Designing a minibinder against L-rhamnose mutarotase

The target is L-rhamnose mutarotase from Gammaproteobacteria.

Target sequence: MSQTQQYCLILTLRDDAELIRQYDEYHQAGNVWPEVIKNICESGILDMQIYRHGEILVLLITASELFSFENMALRDRNNPKVVEWEQLMNRFHAVDDMTTTHKKWNVAKNVFDLKQHLISKG

Starting binder: SDELPKELGKIAEKVIDMIDDMIKRAKKNGDSDEVVKRLRKLSSDTAMVFIFLLDRLYEILKNQ

Predicted starting complex, target first:
């Protein structure tokens, strides 16, 4: 049984209905570039889901024990297709160019987990 | 062209892969959790060092 890590991250899209529509379309099955998918898997990510509500994105990641954001950042930088994809995605993100050179997604703090409050007796 | 940064990037990934392989072997060999934790820290720290090196190299070449 391998141990896994779970992360929840948040990012804001530009509040523009057409850009939001295009963002959704780029992430439909078959539209995400194969090189991006391959890079995600090779970085040790076992599962990834993005939910959107309005302009707010919520990213849920399940990753292997070897995963780190730092190692993925390095692999991303070395992959021209991932760099190109990220540049394309920048059109949609409400990211100020002054503060976040390596990281657009903000890690959310887990403040409640129901399972930790349940005691199971066999 | 940017052949040197691409070569350095490939070397960086290879170094990270070697450290990750050491982590896998340490876990299989039953090494302590502390050894594994220190190797994981080494892996992430090494990635950050290479990212800074690549950033500096690209900036130098971009001024041309």
């Amino acid at each position: 049984m391998s141990q896994t890590q779970q992360y929840c991250l948040i990012l804001t899209l530009r509040d523009d209905a057409e850009l939001i529509r295009q963002y959704d379309e780029y992430h439909q099955a078959g539209n995400v570039w194969p090189e991006v998918i391959k890079n995600i898997c090779e970085s040790g990510i076992l599962d990834m889901q993005i939910y959107r509500h309005g302009e707010i994105l919520v990213l849920l990641i399940t990753a292997s024990e070897l995963f780190s954001f730092e190692n993925m950042a390095l692999r991303d930088r070395n992959n021209p297709k991932v760099v190109e994809w990220e540049q394309l995605m920048n059109r949609f993100h409400a990211v100020d160019d002054m503060t976040t050179t390596h990281k657009k997604w903000n890690v959310a703090k887990n403040v409640f987990d129901l399972k930790q409050h349940l005691i199971s007796k066999g | 062209s940017d052949e040197l940064p691409k070569e350095l990037g490939k070397i960086a990934e290879k170094v990270i892969d070697m450290i990750d392989d050491m982590i896998k072997r340490a876990k299989k060999n039953g090494d302590s959790d502390e050894v594994v934790k220190r190797l994981r820290k080494l892996s992430s720290d090494t990635a950050m060092v290479f990212i800074f090196l690549l950033d500096r190299l690209y900036e130098i070449l971009k001024n041309q």

Every structure here, and every verdict on whether a mutation helps, hurts or preserves binding, is computed rather than measured.

The first mutant is E13I, in the binder's first helix, where the glutamate packs against the target's N78 and hydrogen bonds to it. The prediction is that it binds about as well as its parent, the starting design, which stays. The isoleucine rests on the target's R75, and binder F50 picks up target L74, perhaps offsetting lost contacts with N78 and R77.

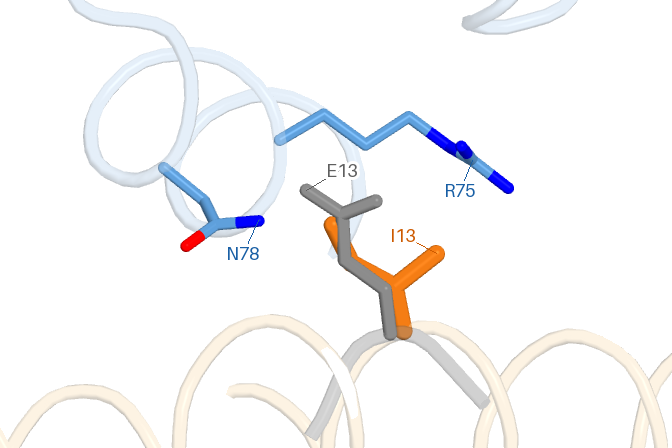
E13I beside target R75 and N78, with the old side chain in gray, the new one in orange and the target's residues in blue. Throughout, dashed lines are the polar contacts of just the one model drawn; only those that persist from model to model count as bonds in the text.

Next come R40K and Y58H, both in the second helix. R40 lies against the target's E65 and hydrogen bonds to its backbone, while Y58 only grazes target R77. The parent is predicted to be by far the better binder. The mutant has no reliable placement on the target. Lysine may be unable to reproduce arginine's backbone bond, though Y58H could also be responsible.

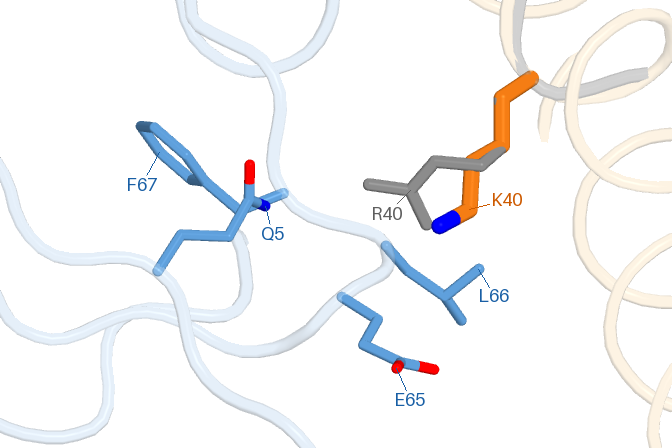
R40K overlaid on the parent's pose, with target Q5, E65, L66 and F67.

A47G, M48R and F52M also fall in the second helix. A47 sits against the target's E70, N71 and L74, M48 leans on E70, and F52 has no consistent contact. Together the mutations impair predicted binding, and the mutant's position becomes uncertain. Glycine may loosen the helix and leave a gap, but its effect can't be separated from the others.

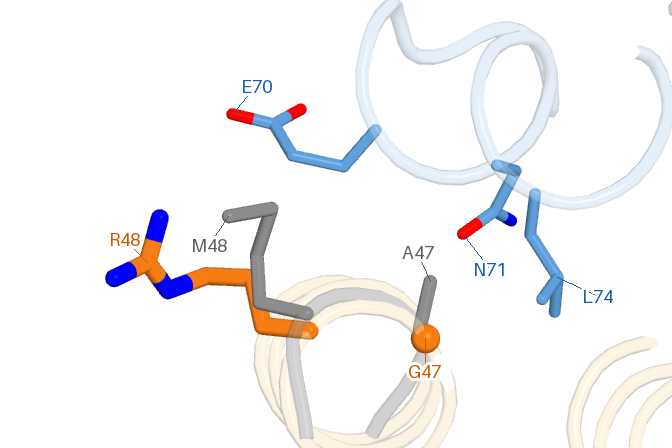
A47G and M48R overlaid on the parent's pose, with target E70, N71 and L74.

Another mutant combines E13K, I16F and M48R. E13 bonds to the target's N78, I16 brushes N71, L74 and R75, and M48 touches E70. The calculation suggests much poorer binding, with no dependable pose. Plausibly the lysine is repelled by target R75, or the phenylalanine crowds a tight space.

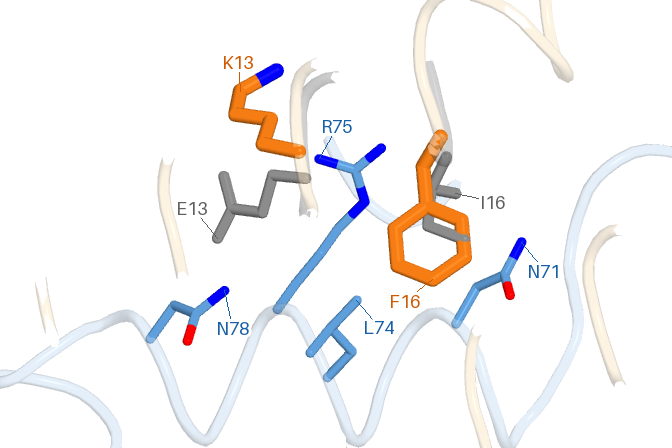
E13K and I16F overlaid on the parent's pose, with target N71, L74, R75 and N78.

S43G and A47N alter neighboring turns of the second helix, where S43 hydrogen bonds to the target's N71 and A47 nestles against E70, N71 and L74. This mutant is classed as strongly reducing predicted affinity, and it finds no convincing fit. Losing the serine's hydroxyl could matter, as could putting a larger, polar group in alanine's place.

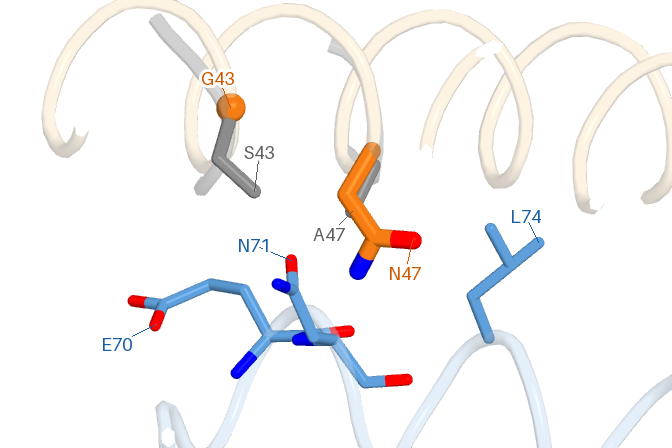
A47N and S43G overlaid on the parent's pose, with target E70, N71 and L74.

D20N removes a negative charge from the first helix, at a residue that just reaches the target's L66 and N71. Swapped into the parent, it leaves predicted binding essentially unaltered and isn't kept. Asparagine has nearly the same shape and makes the same faint contacts, so the charge seems to matter little here.

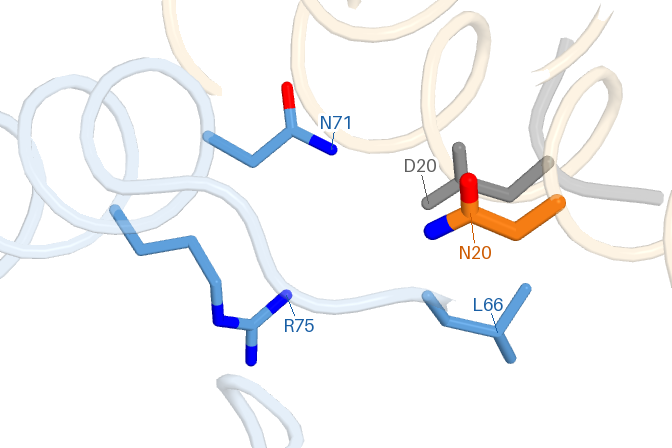
D20N with target L66, N71 and R75.

A12M and I51T change one residue on each helix. Both A12 and I51 pack against the target's L74, and I51 also reaches A73 and R77. The pair is predicted to make the binder much worse, and no trustworthy pose emerges. Methionine may be too long for its space, while threonine offers less nonpolar surface to cover L74.

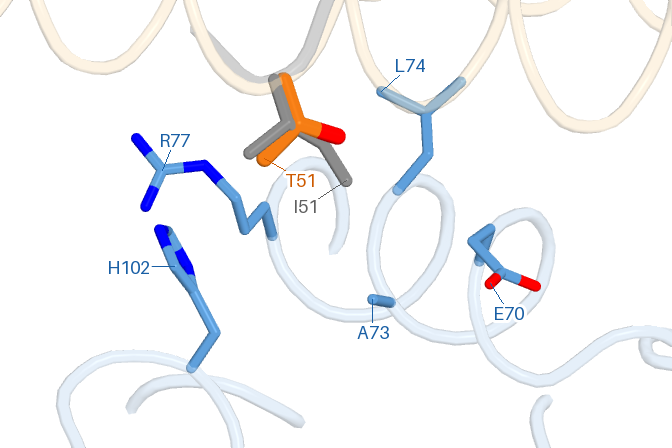
I51T overlaid on the parent's pose, with target E70, A73, L74, R77 and H102.

K10D reverses a charge early in the first helix, where the lysine makes only glancing contact with the target's N78. The mutant is predicted to outperform the parent, and takes its place. D10 hydrogen bonds to N78, and binder K6 now bonds to that residue's backbone, although I51 loses touch with target R77. A short hydrogen bond acceptor seems to suit the asparagine's amide better than a long lysine does.

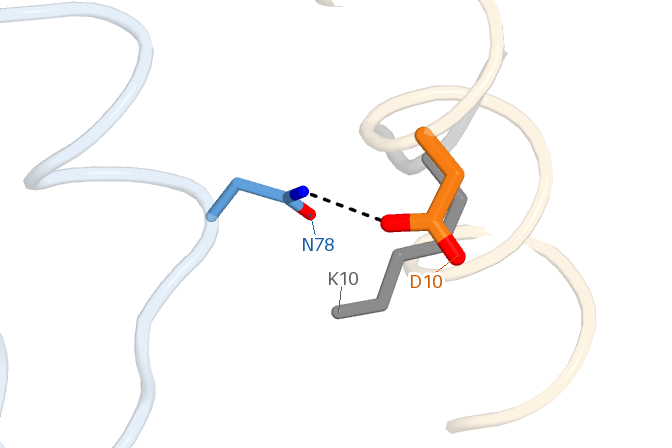
K10D with target N78.

In the new parent, Y58 lies against the target's R77. Introducing Y58E has no real effect on predicted binding, so it is set aside. The glutamate forms a salt bridge with R77, and binder F50 gains contact with target L74. Trading the ring's packing for a charge pair appears to be an even exchange.

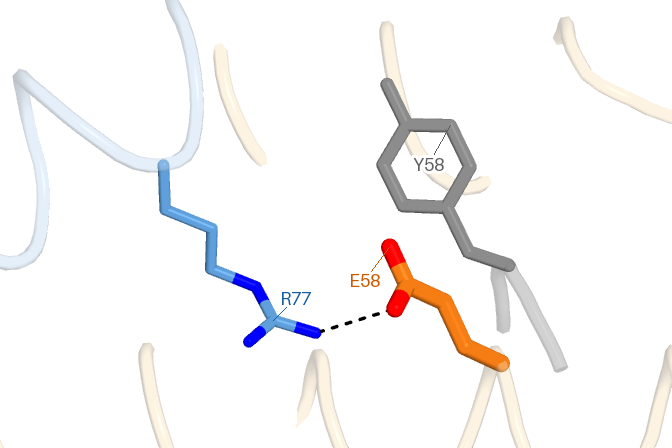
Y58E with target R77.

K27R and I51Q come next. K27 packs on the target's E65 and forms a salt bridge with it, and I51 covers A73 and L74. Modelling points to far weaker binding, without a settled pose. Since arginine keeps the positive charge, the polar glutamine on a nonpolar patch is the easier suspect, but this pair can't establish that.

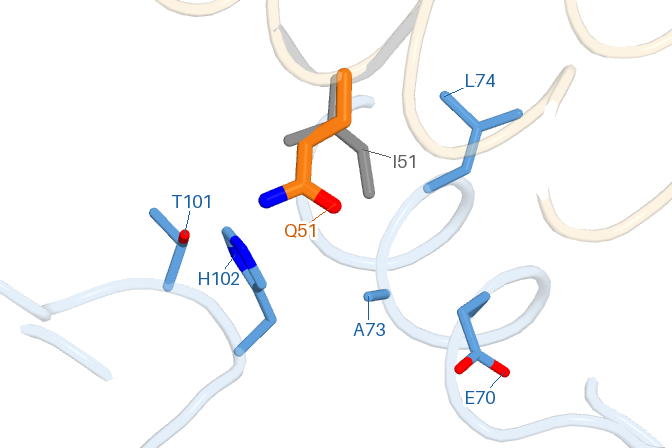
I51Q overlaid on the parent's pose, with target E70, A73, L74, T101 and H102.

K27R returns alongside K24I and K37Q. K24 rests on the target's L66, K27 pairs with E65, and K37, in the second helix, has no regular partner. This mutant counts as enhancing predicted affinity and becomes the parent. I24 packs on L66, now joined by binder D20, while R27 keeps the salt bridge and Q37 skims E65. Isoleucine is a natural partner for leucine, though the gain belongs to the three mutations together.

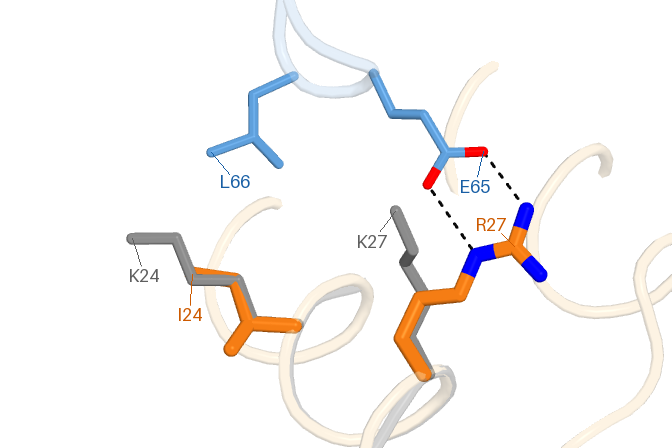
K27R and K24I with target E65 and L66, the old binder overlaid on the new pose.

D10N, E13S and I16D run along the first helix. D10 and E13 both hydrogen bond to the target's N78, E13 now also forms a salt bridge with R75, and I16 lightly touches N71, L74 and R75. Placed in the parent, they sharply impair predicted binding and leave the pose unresolved. The likely costs are weaker bonding around N78 and a charge pushed close to the nonpolar L74.

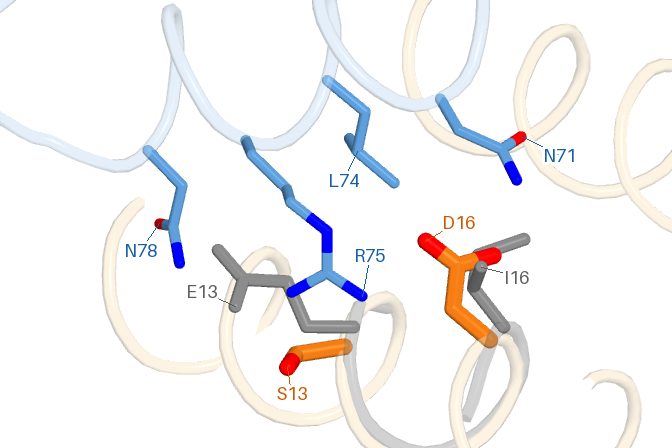
E13S and I16D overlaid on the parent's pose, with target N71, L74, R75 and N78.

E13R and L54K place a positive charge on each helix. E13 engages the target's R75 and N78, while L54 hardly reaches L74. The forecast is much worse binding. R13 ends up near the like-charged R75, and although K54 bonds to N78, binder K6 and D10 lose their bonds there and D17 loses its salt bridge to R75. Repulsion is a reasonable explanation, and would fit the earlier mutant containing E13K.

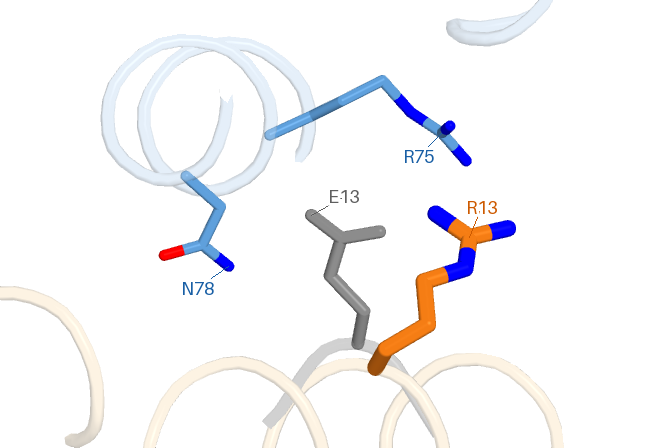
E13R with target R75 and N78.

D20N and Y58E now appear together. In the current parent, D20 packs on the target's L66 and Y58 has no lasting contact. The mutant is expected to beat the parent as a binder, and both mutations are carried forward. N20 stays on L66, E58 forms a salt bridge with target R77, and binder L54 also settles against R77, while I51 lets go of target A73. Each mutation was neutral alone in an earlier parent. The salt bridge may count for more now that it costs no tyrosine packing, but neither mutation can take sole credit.

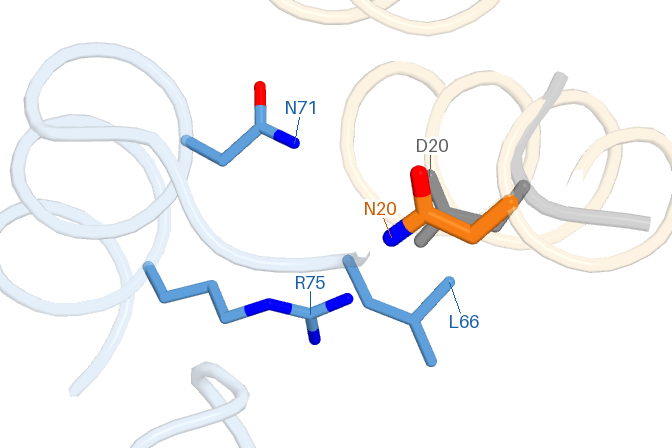
D20N with target L66, N71 and R75.

K6Q and E13Y affect two binder residues that hydrogen bond to the target's N78, with E13 also pairing with R75. In this binder they greatly weaken predicted binding. Q6 scarcely meets N78. Y13 packs on R75 and N78 and bonds to the R75 backbone, but binder D17 loses its salt bridge and I16 comes off target N71. The bulky ring may displace its neighbors, or the missing K6 bond may be the larger cost.

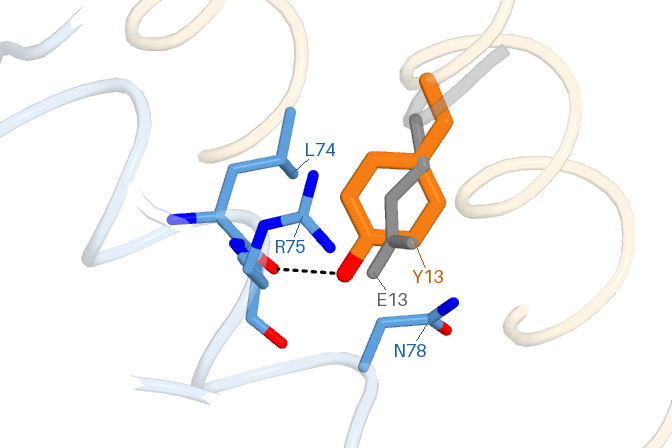
E13Y with target L74, R75 and N78.

E13I is tried again, this time replacing a glutamate that has both a salt bridge to the target's R75 and a hydrogen bond to N78. The calculation indicates unchanged binding, and the parent stays. I13 packs against target L74, R75 and N78. Nonpolar contact apparently makes up for the polar bonds, so a negative charge isn't essential here.

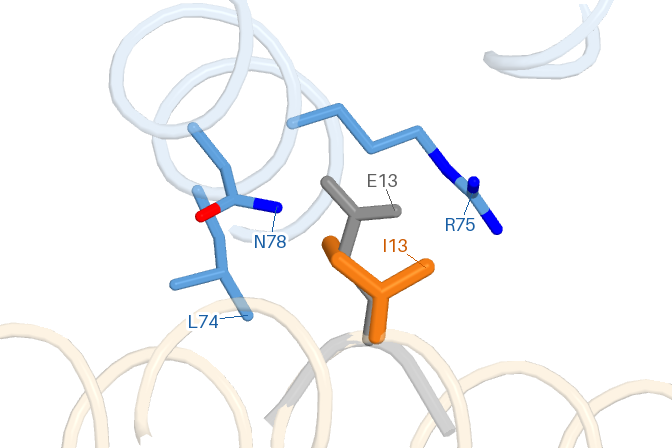
E13I with target L74, R75 and N78.

N20Y and S43L enlarge two binder residues: N20, which sits on the target's L66, and S43, which hydrogen bonds to N71. The mutant is rated as heavily reducing predicted affinity. Y20 packs on L66 and R75 and bonds to N71 and R75, while L43 meets L66 but cannot make the serine's bond. Binder S44 and I51 gain contacts with target E70, yet E13 loses R75 and I16 loses N71. The added bulk probably shifts the helices out of their preferred fit.

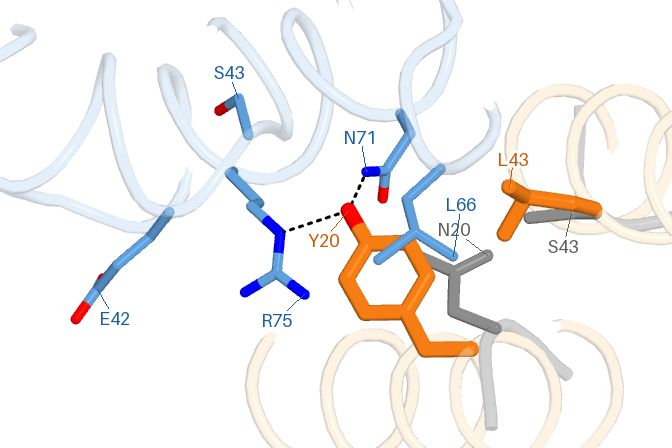
The binder's N20Y and S43L, with the target's E42, S43, L66, N71 and R75.

I51Q is paired with R56I in the second helix. I51 packs on the target's L74, and R56 makes no steady contact. The swap does not appreciably alter predicted binding and isn't adopted. Q51 still touches L74 and adds hydrogen bonds to target R77 and the A73 backbone, while I56 stays clear and binder E13 loses its salt bridge to R75. Glutamine can evidently fit here, and the contacts don't explain why it fared so badly with K27R in an earlier parent.

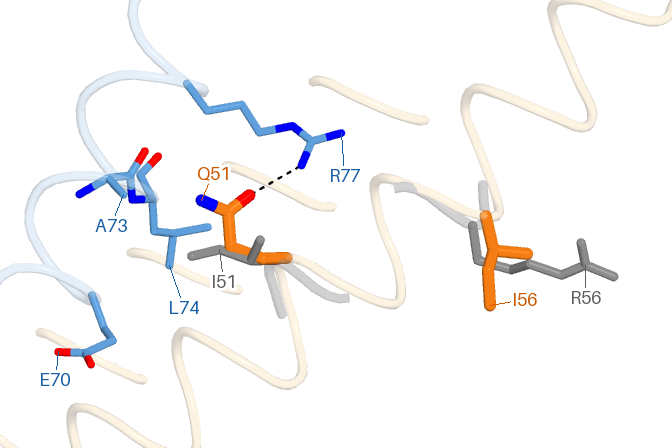
I51Q and R56I with target E70, A73, L74 and R77.

K6A and R27F remove positive charges at opposite ends of the first helix. K6 bonds to the backbone of the target's N78, and R27 forms a salt bridge with E65. The predicted result is a much poorer binder. A6 has no stable contact, and F27 lies against E65 with no charge to offer it. Binder D10, E13 and I16 also lose contacts, suggesting that the helix sits less well without its two polar anchors.

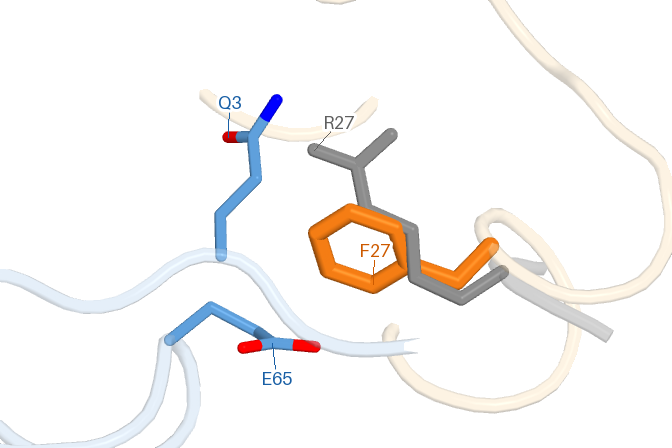
R27F with target Q3 and E65.

The best design overall carries K10D, D20N, K24I, K27R, K37Q and Y58E. It is predicted to bind far better than the starting design, and its interface is modelled with confidence.

Final binder: SDELPKELGDIAEKVIDMINDMIIRARKNGDSDEVVQRLRKLSSDTAMVFIFLLDRLEEILKNQ

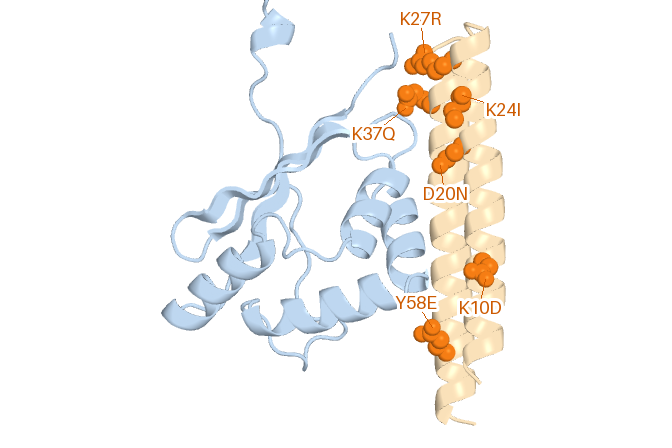
The final complex, with the target in pale blue, the binder in pale orange and side chains that differ from the start as orange spheres.

The predictions favor a binder that covers the target's two leucines and meets the polar residues around them. Target L66 takes I23 and I24, with N20 alongside, and target L74 takes A12, F50 and I51. Between them, small side chains seem best: S43 to hydrogen bond with target N71, and A47 to fit closely against E70 and N71. Binder I16 also packs on N71, and S44 and M48 on E70.

At the edges, the predictions favor complementary charges and hydrogen bonds. Target E65 is met by R27 and by R40, which bonds to the nearby backbone. Target R75 pairs with E13 and D17, and R77 with D55 and E58, with L54 packed against it. Target N78 is held by K6, the backbone of G9, E13 and D10, the one mutation that improved predicted binding on its own. Position 13 also accepts isoleucine, and position 51 can take glutamine in some settings.

The things to avoid are inferred from mutants with several changes, so they are less certain. The predictions disfavor a positive charge at position 13, extra bulk at 12, 16, 20, 43 or 47, glycine in the middle of the second helix, arginine at 48, and giving up the polar contacts of K6, R27 or R40.